Designing a minibinder for a STAS domain-containing protein

The target is a STAS domain-containing protein from Micromonosporaceae, possibly a single domain of it.

Target sequence: MTEATVGVETGPDGSLIIQPHGILGADDAVELRRALVDAVRHVRPLRLILDLHDVQGLDPINVGTLAAACHLGDDHKVAVFLDNSSAAVAGQLTAAGVPHHRLRGVSSPHPASSGLSHPAASASASGASPSAGAAAGVVARPCDEPGF

Starting binder sequence: SKITLKEVVERLMKAKDKSDEKKFILQIKNLLYLYKEQLGVTEKMVDEFLKEQKDYIKKIAKHLKNLSKAQLAKHLKNIIMRFMYFLAKKEDQ

A model of the two together, with the target as the first chain:
Amino acid sequence: MTEATVGVETGPDGSLIIQPHGILGADDAVELRRALVDAVRHVRPLRLILDLHDVQGLDPINVGTLAAACHLGDDHKVAVFLDNSSAAVAGQLTAAGVPHHRLRGVSSPHPASSGLSHPAASASASGASPSAGAAAGVVARPCDEPGF
Amino acid sequence: SKITLKEVVERLMKAKDKSDEKKFILQIKNLLYLYKEQLGVTEKMVDEFLKEQKDYIKKIAKHLKNLSKAQLAKHLKNIIMRFMYFLAKKEDQ
Repeated sequence: MTEATVGVETGPDGSLIIQPHGILGADDAVELRRALVDAVRHVRPLRLILDLHDVQGLDPINVGTLAAACHLGDDHKVAVFLDNSSAAVAGQLTAAGVPHHRLRGVSSPHPASSGLSHPAASASASGASPSAGAAAGVVARPCDEPGF
Repeated sequence: SKITLKEVVERLMKAKDKSDEKKFILQIKNLLYLYKEQLGVTEKMVDEFLKEQKDYIKKIAKHLKNLSKAQLAKHLKNIIMRFMYFLAKKEDQ
């Protein structure tokens, strides 16, 4: 039974760390918002770290909430960082207006590639040309999970 | 059965040449109402937010015909972020 949860810890440098876990759906939005507001308005650490390493998915309302926390932090002199997200989650946050300097430690799109021997160097050569024919790609639907 | 942000963007893109400010605001209101129960917000709170953001929403509506699908999605995501910021400010009251 995988429930979304929100952990709270103090980091070794006195930062406050909020660690959401799992897939945060719309039903998790109130808990997430309350944790962030309490951290920014009441605790007021010098730095608030949103550790996203265990976040597999975010409803758009929760993406908006995380982005709003950055602005709320600016209002209260709390430096907000969003750490360790997947590339997909980082893309959602960027699209919602999170500046790149707040996104730290974004995962490469390849945790599975840790078992591969050689292919990374040849992937960089693919920048040659996007001249693929119209029938070249059966593209994933935008609503679908990215294919792995 | 739940509508997604992508589906809202597509509905707005289909209607953008026929949309005016009122219709655009109604679609944003309906988007925020999808979350009303989960967020514990009232229609009054949503209406207050939309009144506060009136000038921003008018600017988007004025240029709606010229927005790409991606640009519109980005504006809707920003509206959602602004709503969450509005609620976050209200939380301390």

All structures and binding outcomes here are computed predictions, and none comes from an experiment.

Q: What happens when the starting binder takes M81E and D92N, both in helix 4?

A: The pair is expected to reduce affinity sharply, so the starting design remains the current lead. M81 lies against target G64, A67, A68 and H71, and D92 forms a salt bridge with target R41. The mutant has no reliable pose. A charge on that largely nonpolar patch may be costly, though the two mutations cannot be separated here.

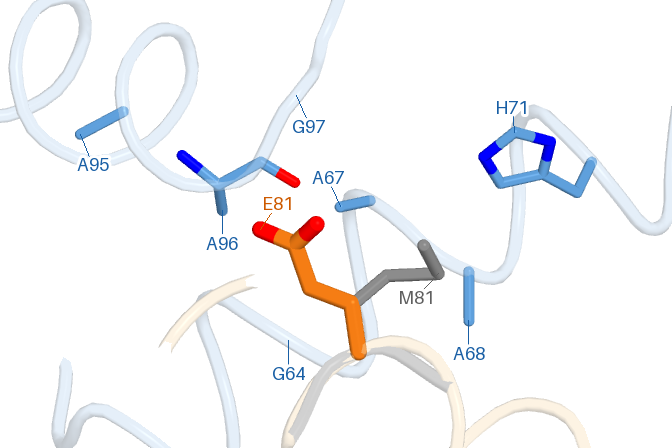
M81E overlaid on the earlier pose near target G64, A67, A68 and H71, with the old side chain gray, the new one orange and target residues blue. Only one of the repeated predictions is pictured each time, with dashes for its possible hydrogen bonds; only those that persist from model to model count as bonds in the text.

Q: How does the binder fare with L31F in helix 2 and M81A in helix 4?

A: Predicted affinity stays about level, and neither mutation is kept. Position 31 makes no lasting target contact with either side chain. A81 only grazes the patch that methionine covers, while binder K59 and I60 pick up target F148. The long methionine appears dispensable.

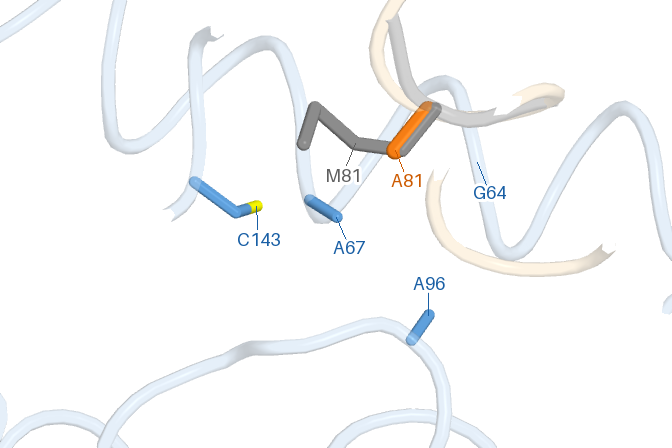
M81A near target G64, A67, A96 and C143, with the old binder overlaid on the new pose.

Q: What about Q38N in helix 2 with K77L in helix 4?

A: This mutant is expected to enhance affinity and becomes the current lead. N38 still touches target A26 and now hydrogen bonds to target D27. L77 keeps the lysine's contacts with target A95 and A96 and adds target P60 and V63, a nonpolar cluster that plausibly suits leucine better. Either mutation could account for the gain.

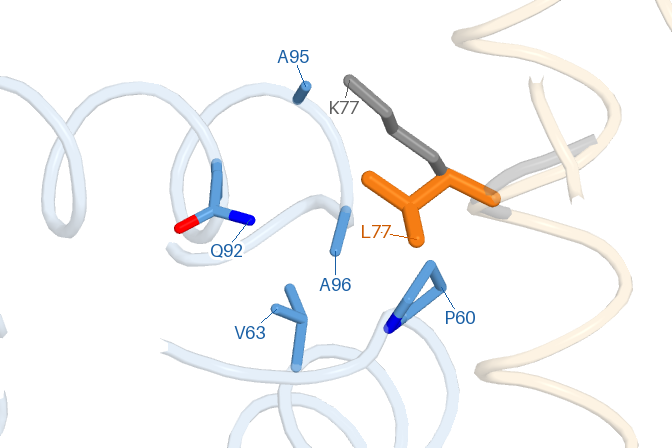
K77L near target P60, V63, A95 and A96, with the old binder overlaid on the new pose.

Q: What comes of two aromatic substitutions, L39Y in helix 2 and I80F in helix 4?

A: They are expected to reduce affinity greatly and are discarded. Both original residues rest on target I61. Y39 keeps that contact and makes a backbone hydrogen bond to target R33, but F80 hardly reaches target I61 and loses target P60. The pose moves, and binder Y35 loses its hydrogen bond to target D59. One or both rings may be too bulky.

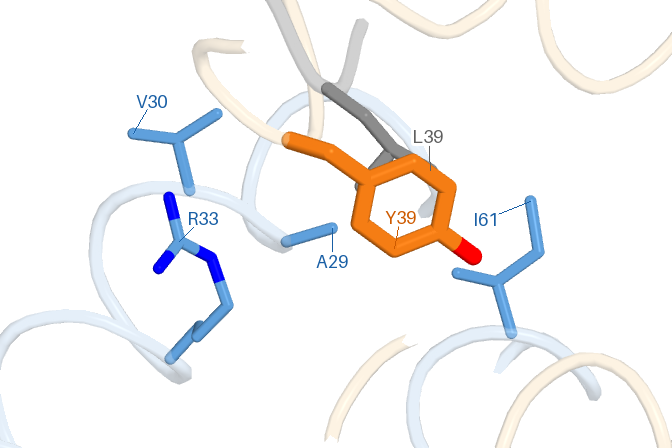
L39Y beside target A29, V30, R33 and I61.

Q: How does the current lead respond to M81A and A88M, both in helix 4?

A: The pair is expected to enhance affinity, and this mutant takes over as the current lead. A81 retains only target G64. Where A88 touches just target L72, M88 also reaches target R33, L36, V37, T65, A68 and A69. Since M81A made little difference alongside L31F, the likelier source of the gain is the flexible methionine filling this mostly nonpolar pocket.

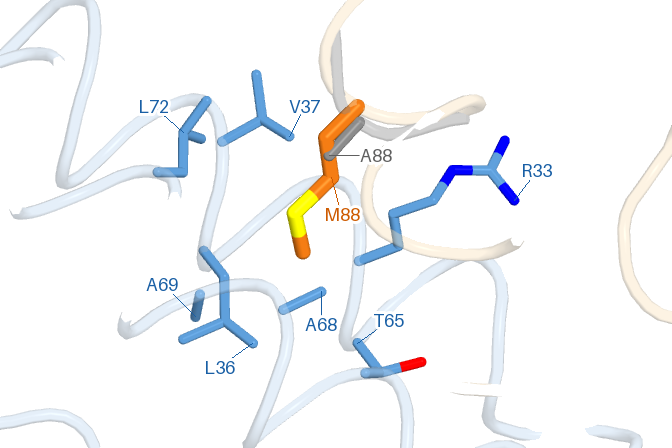
A88M among target R33, L36, V37, T65, A68, A69 and L72.

Q: What if two isoleucines are shortened, with I28V in helix 2 and I79V in helix 4?

A: No real change in affinity is expected, and the current lead stands. Neither position engages the target consistently, before or after. Binder R82 gains a hydrogen bond to the backbone of target G147, without evident benefit.

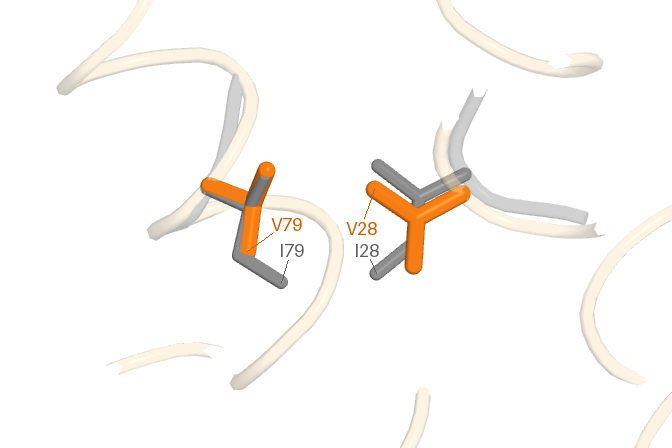
I28V and I79V with the old binder overlaid on the new pose, and no target residue near enough to draw.

Q: And if I79V is paired with K23Q in helix 2?

A: Predicted affinity again holds steady, so both are left behind. Like position 79, position 23 has no stable target contact, which may be why removing its charge matters little. The bond from binder R82 to target G147 reappears.

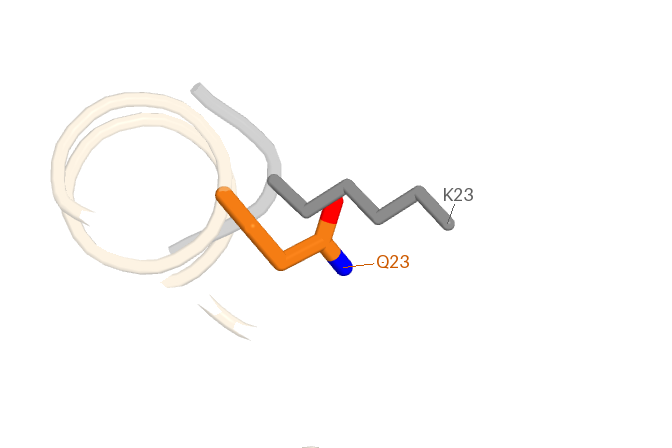
K23Q, with no target residue close enough to show.

Q: What do K2P, in a loop, and L26E, in helix 2, do?

A: They are expected to leave affinity essentially unchanged and are not adopted. Both alter side-chain chemistry considerably, but neither the old nor the new residues hold a contact with the target.

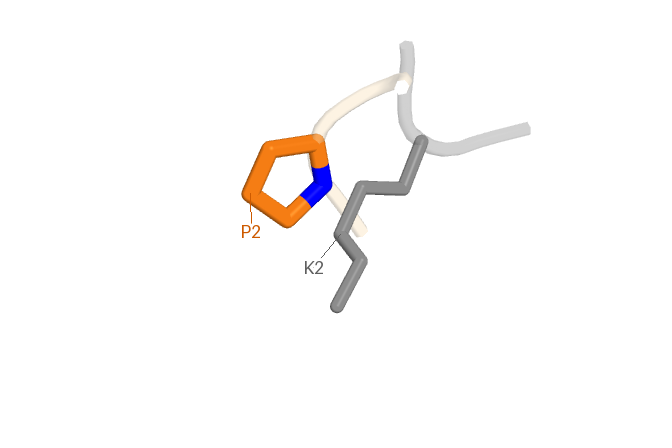
K2P, with no target residue within drawing range.

Q: What follows from A81P and E91D in helix 4?

A: Affinity is expected to fall, and the current lead is retained. D91 preserves the salt bridge to target R33 and adds target V37, while P81 touches target A96 and F148 as well as G64. However, binder K74 and L77 lose target A95, and L77 also loses target A96. Proline lacks the backbone NH that a helix relies on, so it may disturb this stretch.

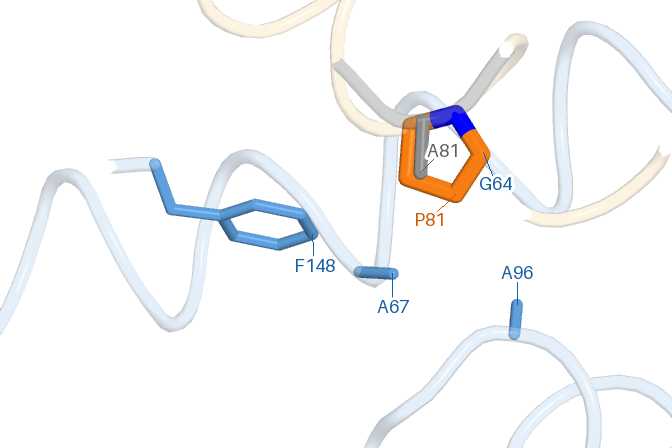
A81P near target G64, A67, A96 and F148, with the old binder overlaid on the new pose.

Q: How do the neighboring helix 4 mutations I80V and A81I turn out?

A: A large reduction in affinity is expected, so neither carries forward. I81 extends from target G64 to A67, A68 and A96, but the shorter V80 only brushes target P60 and I61. Binder L5 loses target P60, and binder Y35 loses target D59. Trimming position 80 may loosen the fit, or the branched I81 may wedge the helix away.

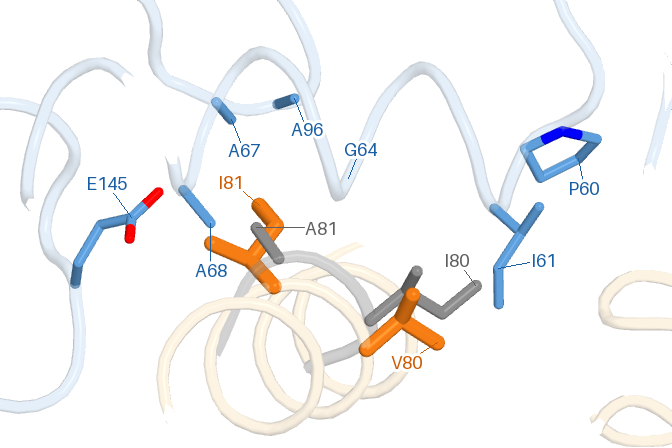
I80V and A81I near target P60, I61, G64, A67, A68 and A96.

Q: What is the effect of N78F and L87Q in helix 4?

A: This mutant is expected to reduce affinity and is set aside. N78 only skims target A95, A96 and G97, whereas F78 lies against target G97, E145 and P146. Q87 stays on target R33, as leucine does, but binder M84 loses that residue. With new contacts also forming elsewhere, the contacts do not clearly explain the decline.

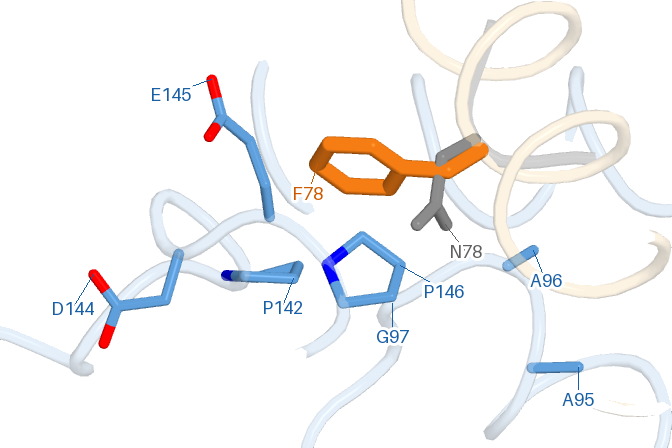
N78F near target A95, A96, G97, E145 and P146.

Q: What happens with M84H and D92W, also in helix 4?

A: Together they are expected to reduce affinity, and the current lead stays. M84 covers target R33, I61, G64 and T65. H84 hydrogen bonds to target T65 and the backbone of target I61, but gives up target R33. W92 trades the salt bridge with target R41 for a backbone hydrogen bond to it and packing across target V40, R41, L72 and H76. Binder Y35 loses target D59 and binder I80 loses target P60, suggesting that the new bonds come at the expense of the existing fit.

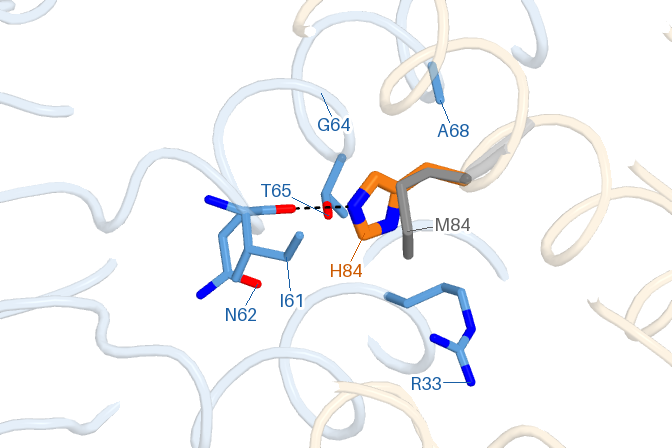
M84H beside target R33, I61, G64 and T65.

Q: What results from N38Q in helix 2 and M88K in helix 4?

A: The pair is expected to reduce affinity severely and is dropped. Q38 keeps the asparagine's contacts with target A26 and D27. K88 retains only target V37 and L72 from the methionine's pocket and brings its positive charge near target R41, while binder Y85 loses target A68 and L72. Lost packing and charge repulsion make M88K the more probable cause.

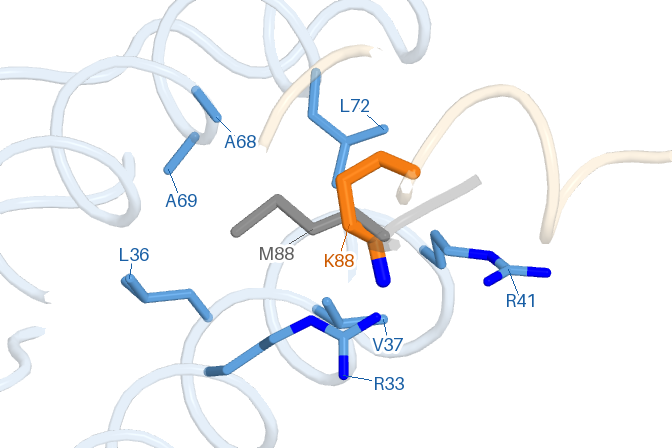
M88K near target L36, V37, R41 and L72.

Q: How do G40S, in a loop, and M84P, in helix 4, compare with the current lead?

A: Predicted affinity drops steeply, and neither is kept. Position 40 only grazes target V30 in both forms. P84 still meets target I61, G64 and T65 but loses R33, and binder K74, A81 and Y85 lose target A95, G64 and L72, respectively. Losses spread along helix 4 are consistent with proline distorting it.

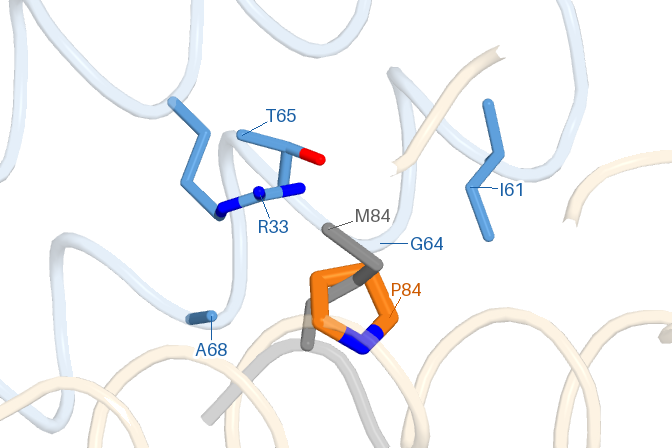
M84P beside target R33, I61, G64 and T65.

Q: What about N78Q and D92N in helix 4?

A: Affinity is expected to stay much the same, and the current lead is unchanged. Q78 touches target A96 and hydrogen bonds to the backbone of target A95, while N92 lets go of target R41. Unless these effects cancel, the salt bridge contributes little, which points to M81E as the main problem in the first mutant.

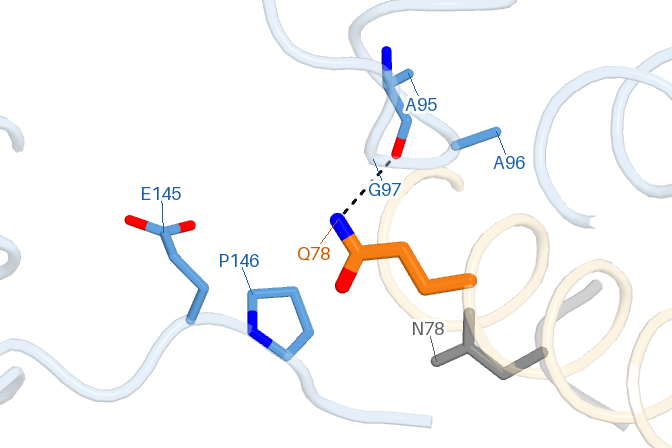
N78Q near target A95, A96 and G97.

Q: What do K74A and D92E in helix 4 bring?

A: No appreciable shift in affinity is predicted, so they are not carried forward. A74 touches target A95 just as lysine does, and E92 rests on target R41 without a salt bridge. Binder K59 gains a salt bridge to target E145, while binder L77 loses target A95. The bridge to target R41 again looks optional.

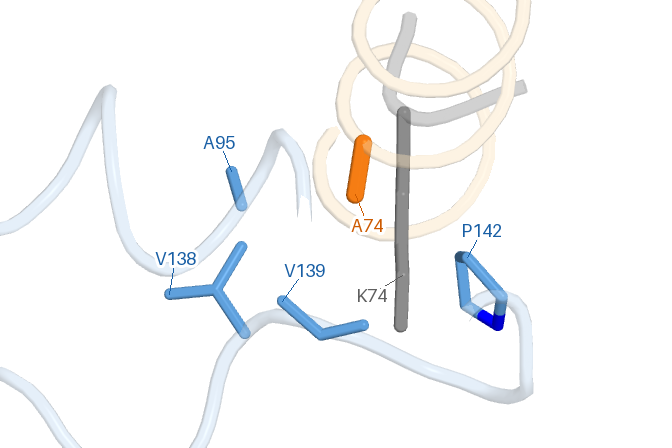
K74A near target A95, V138, V139 and P142.

Q: How does the binder do with K74I and E91T in helix 4?

A: The expected affinity is about equal to that of the current lead, which stays in place. I74 has only faint contact with target A95 and A136. T91 replaces the salt bridge to target R33 with a hydrogen bond and adds target V37, so a neutral polar residue seems adequate here.

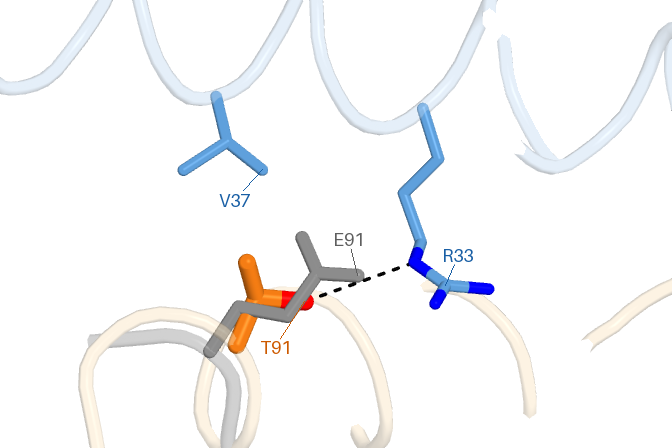
E91T near target R33 and V37, with the old binder overlaid on the new pose.

The best design overall carries Q38N, K77L, M81A and A88M. It has a confidently modelled interface and is expected to bind more tightly than the starting binder.

Final binder sequence: SKITLKEVVERLMKAKDKSDEKKFILQIKNLLYLYKENLGVTEKMVDEFLKEQKDYIKKIAKHLKNLSKAQLAKHLLNIIARFMYFLMKKEDQ

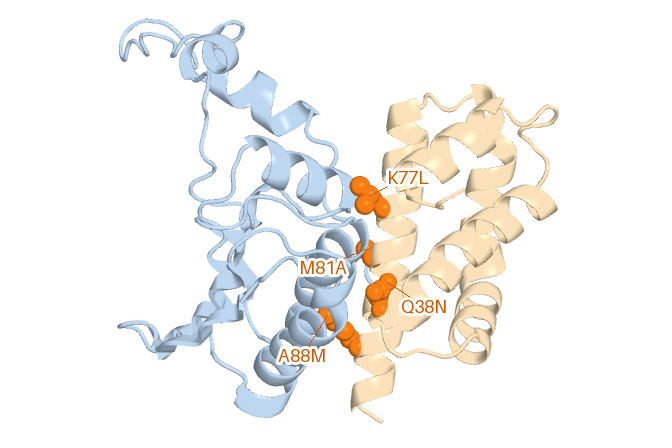
The final complex, with the target pale blue, the binder pale orange and side chains that differ from the start as orange spheres.

The predictions favor a binder that lays nonpolar side chains from an unbroken helix 4 across the target's helices. That means leucine at 77 against target P60, V63, A95 and A96, isoleucine at 80 on target P60 and I61, methionine at 84 over target I61, G64 and T65, and methionine at 88 in the pocket lined by target L36, V37, A68, A69 and L72. Alanine suffices at 81, opposite target G64, and binder L39 helps cover target I61. Around this core, the favored design has hydrogen bonds from binder Y35, N38 and Y85 to target D59, D27 and D75, respectively. Binder positions 74, 91 and 92 appear more forgiving, and their charges seem optional.

Because the mutations come in pairs, the cautions are inferences. The predictions disfavor glutamate at 81, lysine at 88, proline within helix 4, histidine at 84, and resizing the side chains around target I61, especially when binder Y35 loses its hold on target D59.